A helical surface that mixes exposed hydrocarbon with acidic side chains asks two things of a binder: it must cover the greasy patches closely, and it must leave nearby carboxylates either in water or supplied with polar partners. Here that surface belonged to the exonuclease VII small subunit from Candidatus Pelagibacteraceae, and the binder was a nanobody. All structures and effects on binding described here came from computation, not experiment.

Target sequence: MNPKNIPADIKNKSIEEAQKEVSEIIEILEKEENLENSLEKYHRLMFLNKYIEQKFKDKSKNISKKDFENIQNSLSKN

Starting nanobody, numbered sequentially rather than by an antibody scheme: DVQLVESGGGLVQPGGSLRLSCAASGRTIRYSPVGWFRQAPGKAREFVVAIMVLGPTADAVSLEGRFTISRDNAKNTVYLQINSLRPEDTAVYYCASQRYFNYNGLGRPEGYHYWGQGTLVTVSS

Predicted complex (target, then binder):
Amino acid sequence: MNPKNIPADIKNKSIEEAQKEVSEIIEILEKEENLENSLEKYHRLMFLNKYIEQKFKDKSKNISKKDFENIQNSLSKN
Amino acid sequence: DVQLVESGGGLVQPGGSLRLSCAASGRTIRYSPVGWFRQAPGKAREFVVAIMVLGPTADAVSLEGRFTISRDNAKNTVYLQINSLRPEDTAVYYCASQRYFNYNGLGRPEGYHYWGQGTLVTVSS
Repeated sequence: MNPKNIPADIKNKSIEEAQKEVSEIIEILEKEENLENSLEKYHRLMFLNKYIEQKFKDKSKNISKKDFENIQNSLSKN
Repeated sequence: DVQLVESGGGLVQPGGSLRLSCAASGRTIRYSPVGWFRQAPGKAREFVVAIMVLGPTADAVSLEGRFTISRDNAKNTVYLQINSLRPEDTAVYYCASQRYFNYNGLGRPEGYHYWGQGTLVTVSS
């Protein structure tokens, strides 16, 4: 899944703000049993995750490649 | 608070398969990030795979396709399916979950807040 159009209000968030909202949405979703009632929150979570992933990839490009390499190769690298 | 208990470890032959379970209690973990780590004798604990908040049943980060993570929300349980087992897979396997979402911490032990006690997998040659 590769949504291209992250909502503008998400794009204005810092990494910390976005991660906080993820945690808040998780708490809400864990109370809801009906998936249909959770769909909007689930989609919001998808966009937040994509935004956070993009932010960390941009930050790592400028600061550290080592963390990305460790995650990608954690099982096969010894 | 959440408590995690791993099970399903044991002695297996090379080429075999094993399914580990991580049962959660105290609160649900349906959307919580859950990771599997392993620690072989004399080595540091290393990242295996994690299931992220997106796609609660199908979106697993896995390496080489031998390790598949999945979630059963009815049982509040996360599974690790290990296929094509090799002697190098011998380790204590731990599940862990995040209390607070931290994307950069998904592949690091320090990014997780709750840990199980581990289950031993031994692959005899």

In the starting model, the binder's CDR1 gathered around target E30, and CDR2 lay against target I26, L45 and M46. The aromatic rings of CDR3 covered a patch that included target V22, I52 and F56.

## Round 1: S32→Y

S32→Y rendered the nanobody a weaker predicted binder. In CDR1, S32 had hydrogen-bonded to target E30 through both its backbone and its side chain, whereas the tyrosine variant could not be placed reliably. Tyrosine carries its hydroxyl much farther out, so it probably could not reproduce that close pairing. The starting design remained the running best.

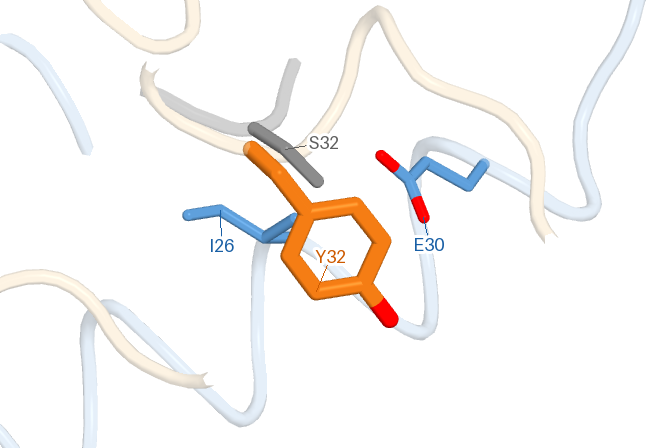
S32→Y laid onto the earlier pose near target I26 and E30, with the old side chain gray, the new one orange and target residues blue. Dashes in these pictures mark polar contacts in a single prediction; the text counts only contacts that most of the models share.

## Round 2: L54→Y

With L54→Y present, the binder's modelled hold loosened. This CDR2 leucine had rested against target L45 and M46, and no dependable binding arrangement emerged for the variant. A polar hydroxyl or extra length may have been awkward among those nonpolar neighbours. Leucine stayed.

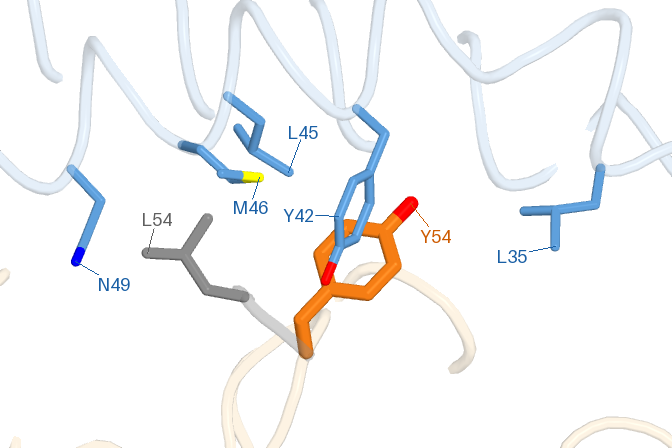
L54→Y laid onto the earlier pose, with target Y42, L45, M46 and N49.

## Round 3: Y100→F

Variant Y100→F gave roughly equal predicted affinity. In CDR3, Y100 had only grazed target S23, suggesting that its hydroxyl contributed little. The variant's position on the target was uncertain, however, so that reading was tentative, and the replacement was not kept.

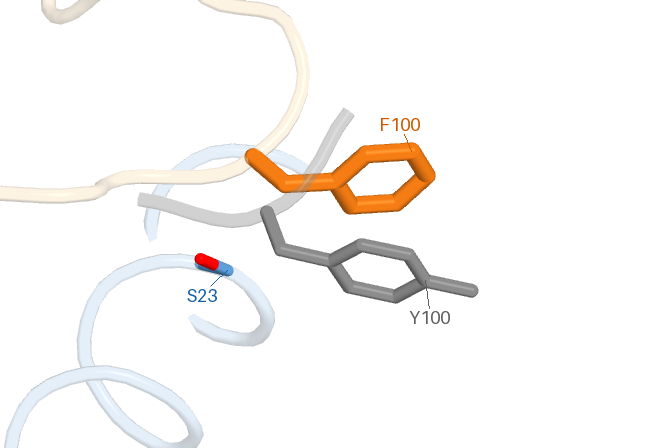
Y100→F beside target S23.

## Round 4: P56→G

P56→G made the nanobody a stronger predicted binder. Neither residue at this CDR2 position touched the target consistently, but the binder shifted its seat. Proline restricts the backbone while glycine permits many conformations, so the loop may have settled differently, although direct contacts did not explain the gain. G56 entered the running best.

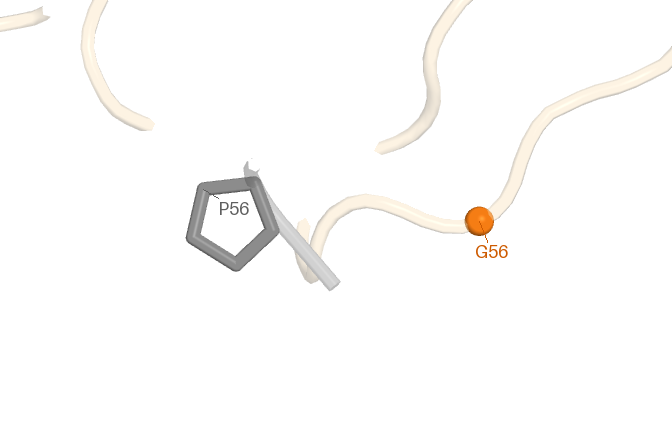
P56→G, with the old binder laid onto the new pose and no target residue near enough to draw.

## Round 5: A58→R

With A58→R added, the computed hold tightened. Neither alanine nor arginine at this CDR2 position made a lasting target contact, but the binder moved again. Its R27 switched salt-bridge partners from target E30 to E27, its T28 gained a hydrogen bond to target E30, and its R30 gained one to the backbone of target L29. The benefit may therefore have been indirect, arising in CDR1. R58 was carried forward.

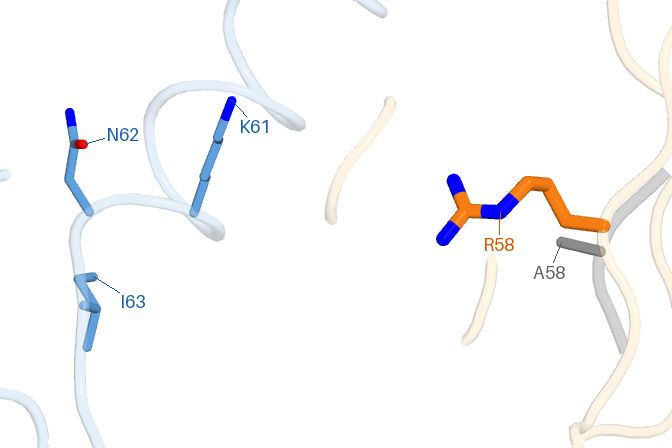
A58→R with target K61, N62 and I63.

## Round 6: T28→K

Variant T28→K brought a large loss of predicted affinity. In CDR1, T28 had hydrogen-bonded to the backbone and side chain of target E30, and the lysine variant found no convincing placement. A positive charge near glutamate looks attractive, but lysine may have been too long for this close approach. Threonine stayed.

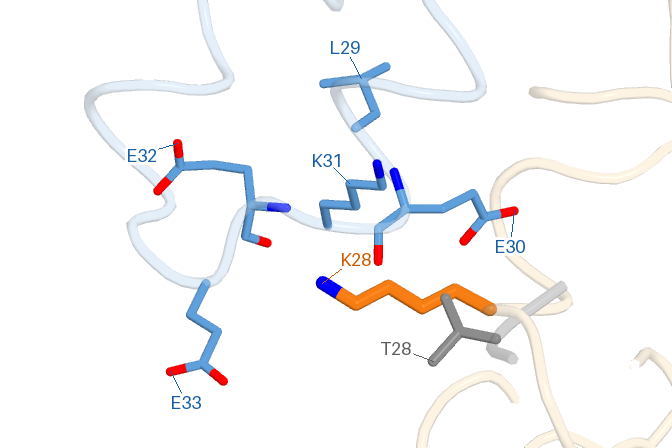
T28→K laid onto the earlier pose, beside target L29 through E33.

## Round 7: V53→I

V53→I left the nanobody about as potent in predicted binding. Both side chains at this CDR2 position lay against target I26, L45 and N49, so the extra carbon reached no new partner. Elsewhere, the polar contacts that binder R27, T28 and R30 had gained in round 5 disappeared, at no evident net cost. The running best kept valine.

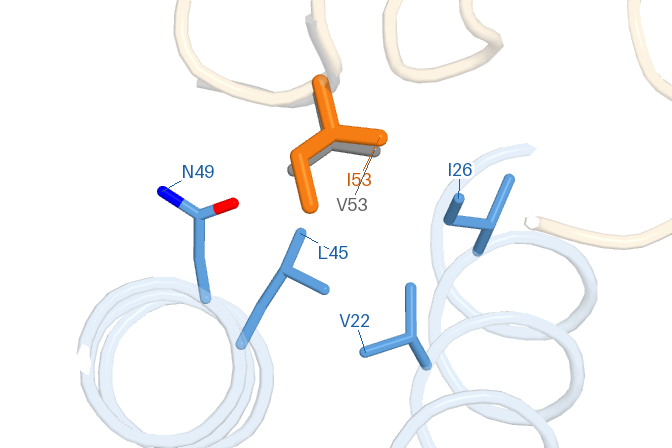
V53→I among target V22, I26, L45 and N49.

## Round 8: Y100→S + Y103→L

With Y100→S + Y103→L in CDR3, the modelled hold loosened sharply. Binder Y100 had merely brushed target S23, but binder Y103 had covered target I52, E53 and F56 while its backbone bonded to target Q19. The variant had no well-defined pose. Losing the broad ring at position 103 was the likelier cause, though the pair did not isolate it. Both replacements were discarded.

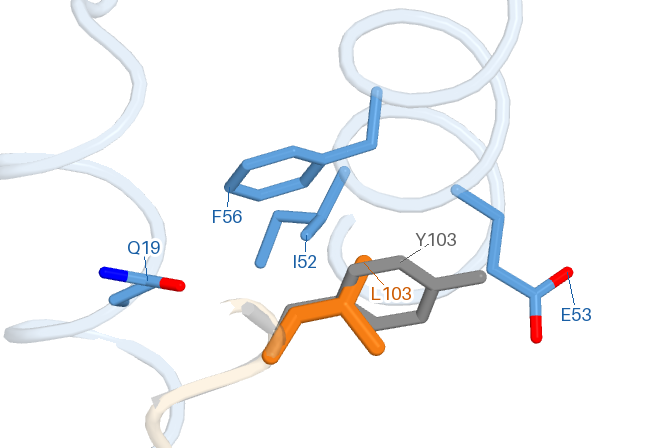
Y103→L laid onto the earlier pose, with target Q19, I52, E53 and F56.

## Round 9: F101→L

Variant F101→L showed a steep drop in predicted affinity. In CDR3, F101 had pressed against target Q19, V22 and I52, with its backbone hydrogen-bonded to target S23. The leucine variant could not be positioned with confidence, suggesting that hydrophobicity without the reach and flat face of a ring was insufficient. Phenylalanine stayed.

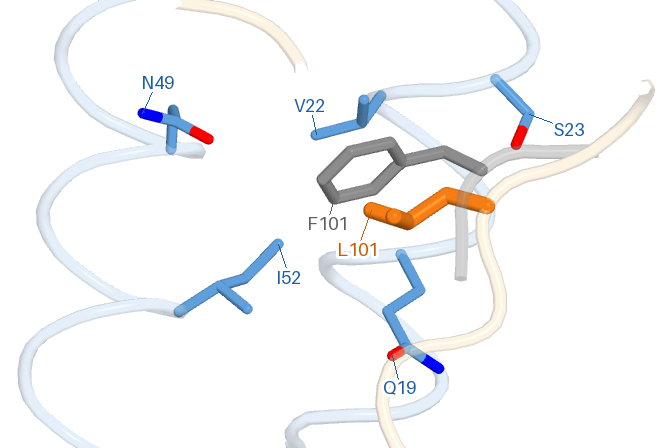
F101→L with target Q19, V22, S23 and I52.

## Round 10: T28→N + L54→F + N102→S

T28→N + L54→F + N102→S rendered the nanobody more potent in predicted binding. In CDR2, F54 kept leucine's contacts with target Y42, L45 and M46 and also reached N49. In CDR1, N28 leaned on target E30 without threonine's hydrogen bonds, and binder R27 lost its salt bridge to target E27. In CDR3, S102 skimmed target Q19 just as asparagine had.

Wider coverage by a ring lacking tyrosine's hydroxyl was a plausible explanation, but no single replacement could be credited. All three joined the running best.

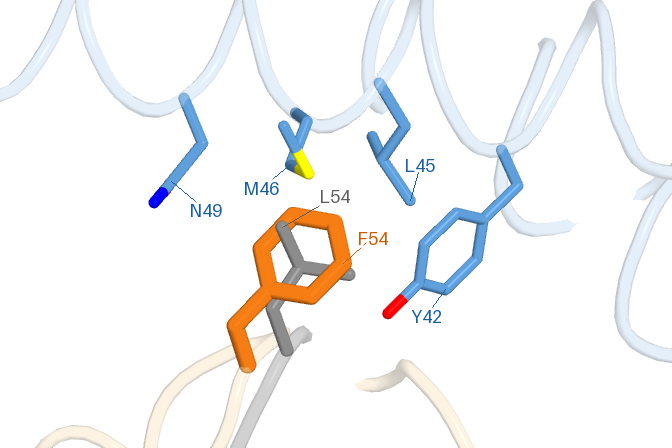
L54→F against target Y42, L45, M46 and N49.

## Round 11: Y31→H

Once Y31→H was present, the expected hold weakened greatly. This CDR1 tyrosine had spanned target I26, L29, E30, Y42 and L45, and its backbone had bonded to target E30. No reliable complex emerged with histidine, whose smaller, more polar ring probably suited this largely hydrophobic patch poorly. Tyrosine was retained.

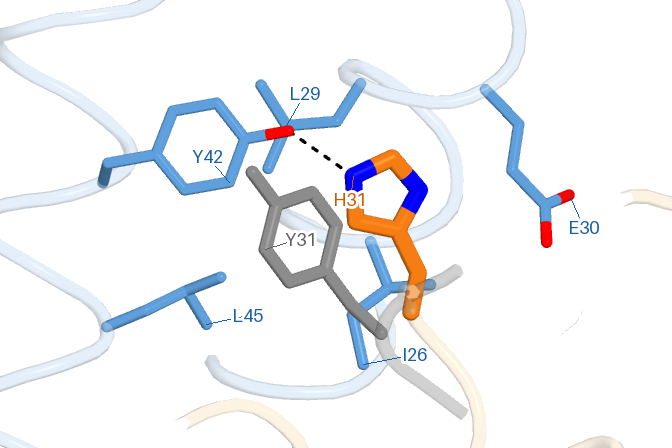
Y31→H among target I26, L29, E30, Y42 and L45.

## Round 12: R30→I

Variant R30→I suffered a large loss of predicted affinity. In CDR1, R30 had hydrogen-bonded to the backbone of target L29 and used its own backbone to engage target E30. The variant's placement was unresolved. Isoleucine offers no side-chain donor and no positive charge, either of which might have mattered near this acidic stretch. Arginine stayed.

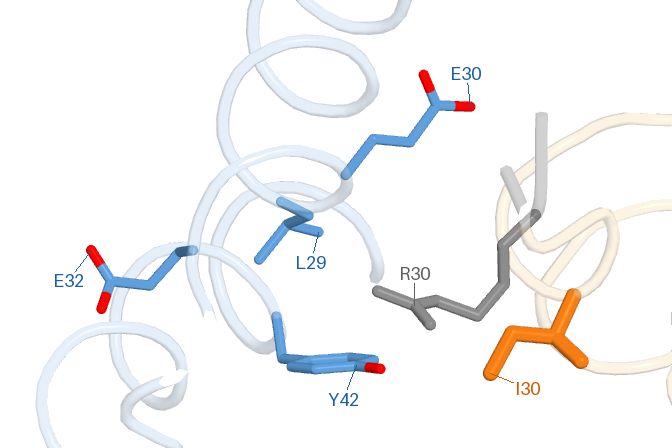
R30→I near target L29, E30, E32 and Y42.

## Round 13: Y103→D

Y103→D made the nanobody a far weaker predicted binder, with no trustworthy pose. Aspartate removed the CDR3 ring that had lain across target I52, E53 and F56, and would have put a negative charge near target E53. Lost packing and repulsion could both have contributed. Unlike round 8, this rejected variant isolated position 103 as sensitive.

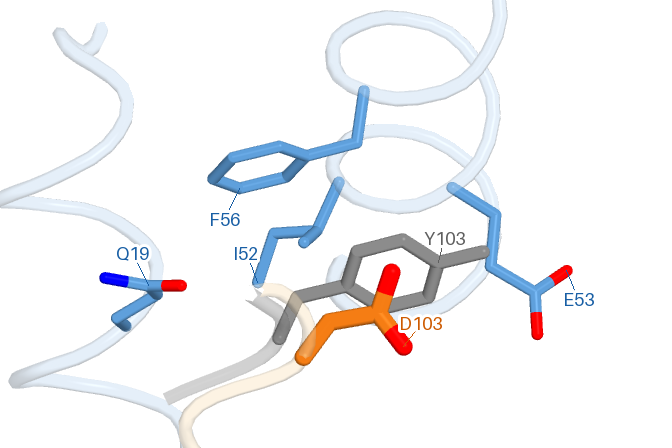
Y103→D laid onto the earlier pose, with target Q19, I52, E53 and F56.

## Round 14: F54→W + R99→Y + Y100→G

With F54→W + R99→Y + Y100→G, the computed hold loosened. The binder shifted, and its W54 lost target Y42 and L45, kept M46 and N49, and met K50 and E53. In CDR3, Y99 rested on target I26, whereas arginine had only grazed target S23 and E27. Binder G100 remained marginal, like the tyrosine before it.

Binder R30, M52 and V53 gained packing, but binder R30 and Y31 lost their hydrogen bonds to the target's L29–E30 segment. The new contacts apparently did not repay those surrendered. No replacement could be singled out, and none was kept.

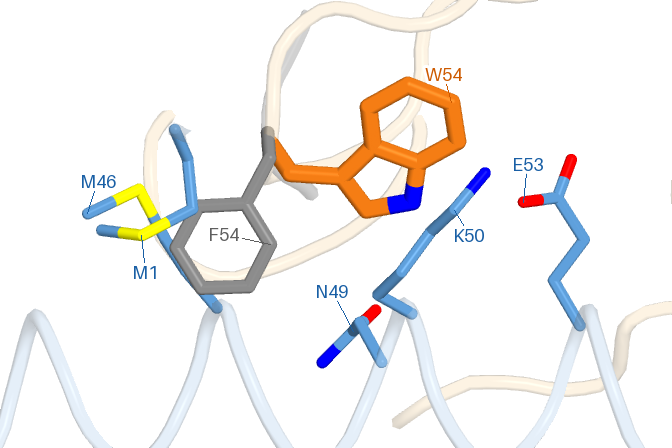
F54→W, with the old binder laid onto the new pose beside target M46, N49, K50 and E53.

## Round 15: R30→M

Variant R30→M gave a large fall in predicted affinity. Where the CDR1 arginine had bonded to target L29 and E30, methionine yielded no settled arrangement. Because methionine is flexible and unbranched, isoleucine's shape alone was unlikely to explain round 12. Both results pointed toward arginine's charged, hydrogen-bonding tip, and R30 stayed.

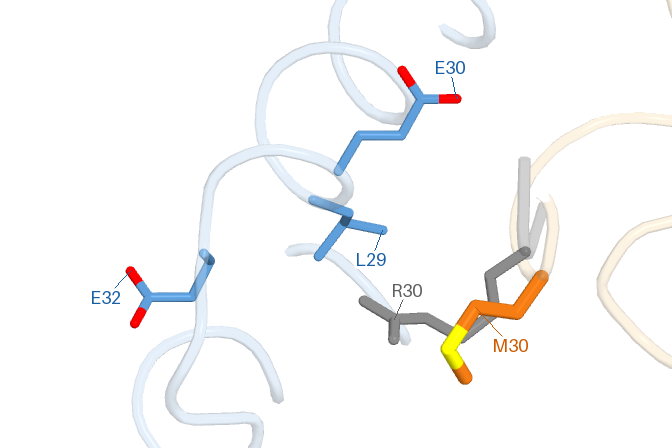
R30→M near target L29, E30 and E32.

## Round 16: N28→V + Y31→V + S102→Q

With N28→V + Y31→V + S102→Q present, the modelled hold slackened severely, and the binder could not be placed reliably. Binder N28 had touched target E30, and binder S102 had scarcely reached target Q19, while binder Y31 had covered the patch around target I26, L29 and Y42. Round 11 made the lost ring the leading suspect, without clearing the other replacements. All were dropped.

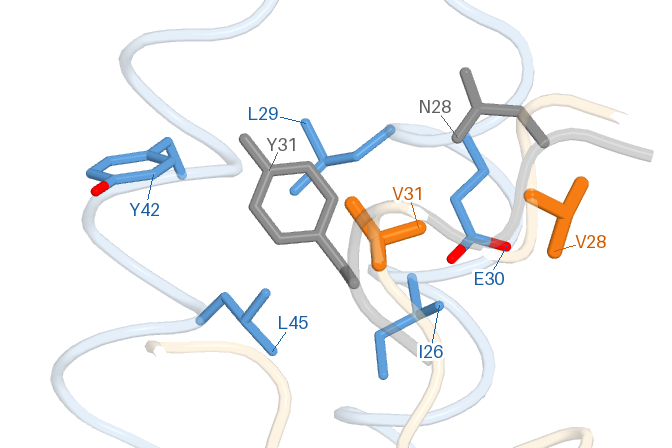
Y31→V and N28→V laid onto the earlier pose, with target I26, L29, E30, Y42 and L45.

## Round 17: V53→I + F101→Y

Variant V53→I + F101→Y produced a gain in predicted affinity. In CDR2, I53 touched target I26 and L45, whereas valine had touched I26 and N49. In CDR3, Y101 preserved the packing against target Q19, V22 and I52 and the backbone hydrogen bond to target S23.

A more hydrophobic partner for position 53 may have helped, and the new hydroxyl made no identified bond. V53→I alone had been neutral, but in a different background, so the credit belonged to the pair. Both were kept.

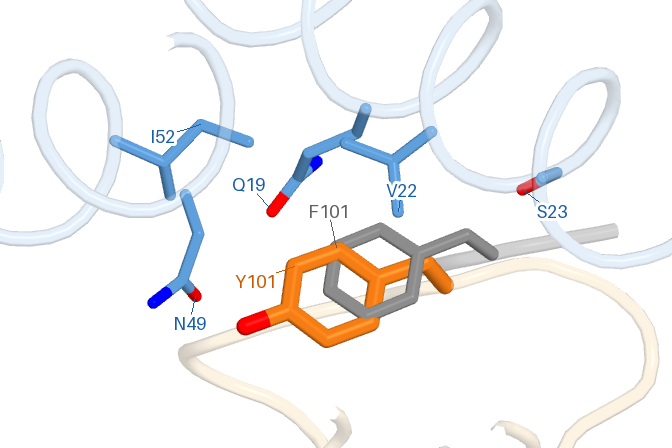
F101→Y with target Q19, V22, S23, N49 and I52.

## The resulting design and its lessons

The overall best was the round 17 design, carrying T28→N + V53→I + L54→F + P56→G + A58→R + F101→Y + N102→S. Its predicted binding was far better than that of the start, although confidence in its modelled interface was only moderate.

Final sequence: DVQLVESGGGLVQPGGSLRLSCAASGRNIRYSPVGWFRQAPGKAREFVVAIMIFGGTRDAVSLEGRFTISRDNAKNTVYLQINSLRPEDTAVYYCASQRYYSYNGLGRPEGYHYWGQGTLVTVSS

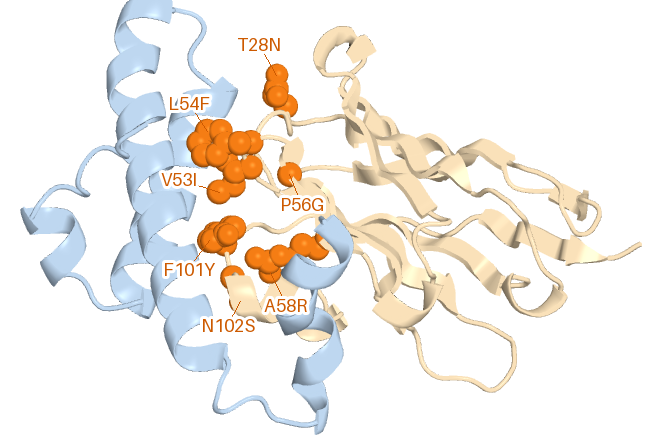
The whole final complex, with the target pale blue, the binder pale orange and side chains that differ from the start as orange spheres.

The predictions favored aromatic cover from all three binder loops: tyrosine at 31 over target I26, L29 and Y42, phenylalanine or tyrosine at 101 over target V22 and I52, and tyrosine at 103 over target I52, E53 and F56. Around target L45, they favored valine or isoleucine at binder position 53 and phenylalanine at 54, the latter tested only in combination.

Near target E30, they favored small, hydrogen-bonding serine at binder position 32, arginine at 30, and a compact polar residue at 28. Binder G56 and R58 improved predicted binding without steady contact, perhaps by changing how the nanobody sat.

The changes to avoid in the binder, by these predictions, were smaller or nonaromatic side chains at 31, 101 and 103, nonpolar ones at 30, lysine at 28, and tyrosine at 32 or 54.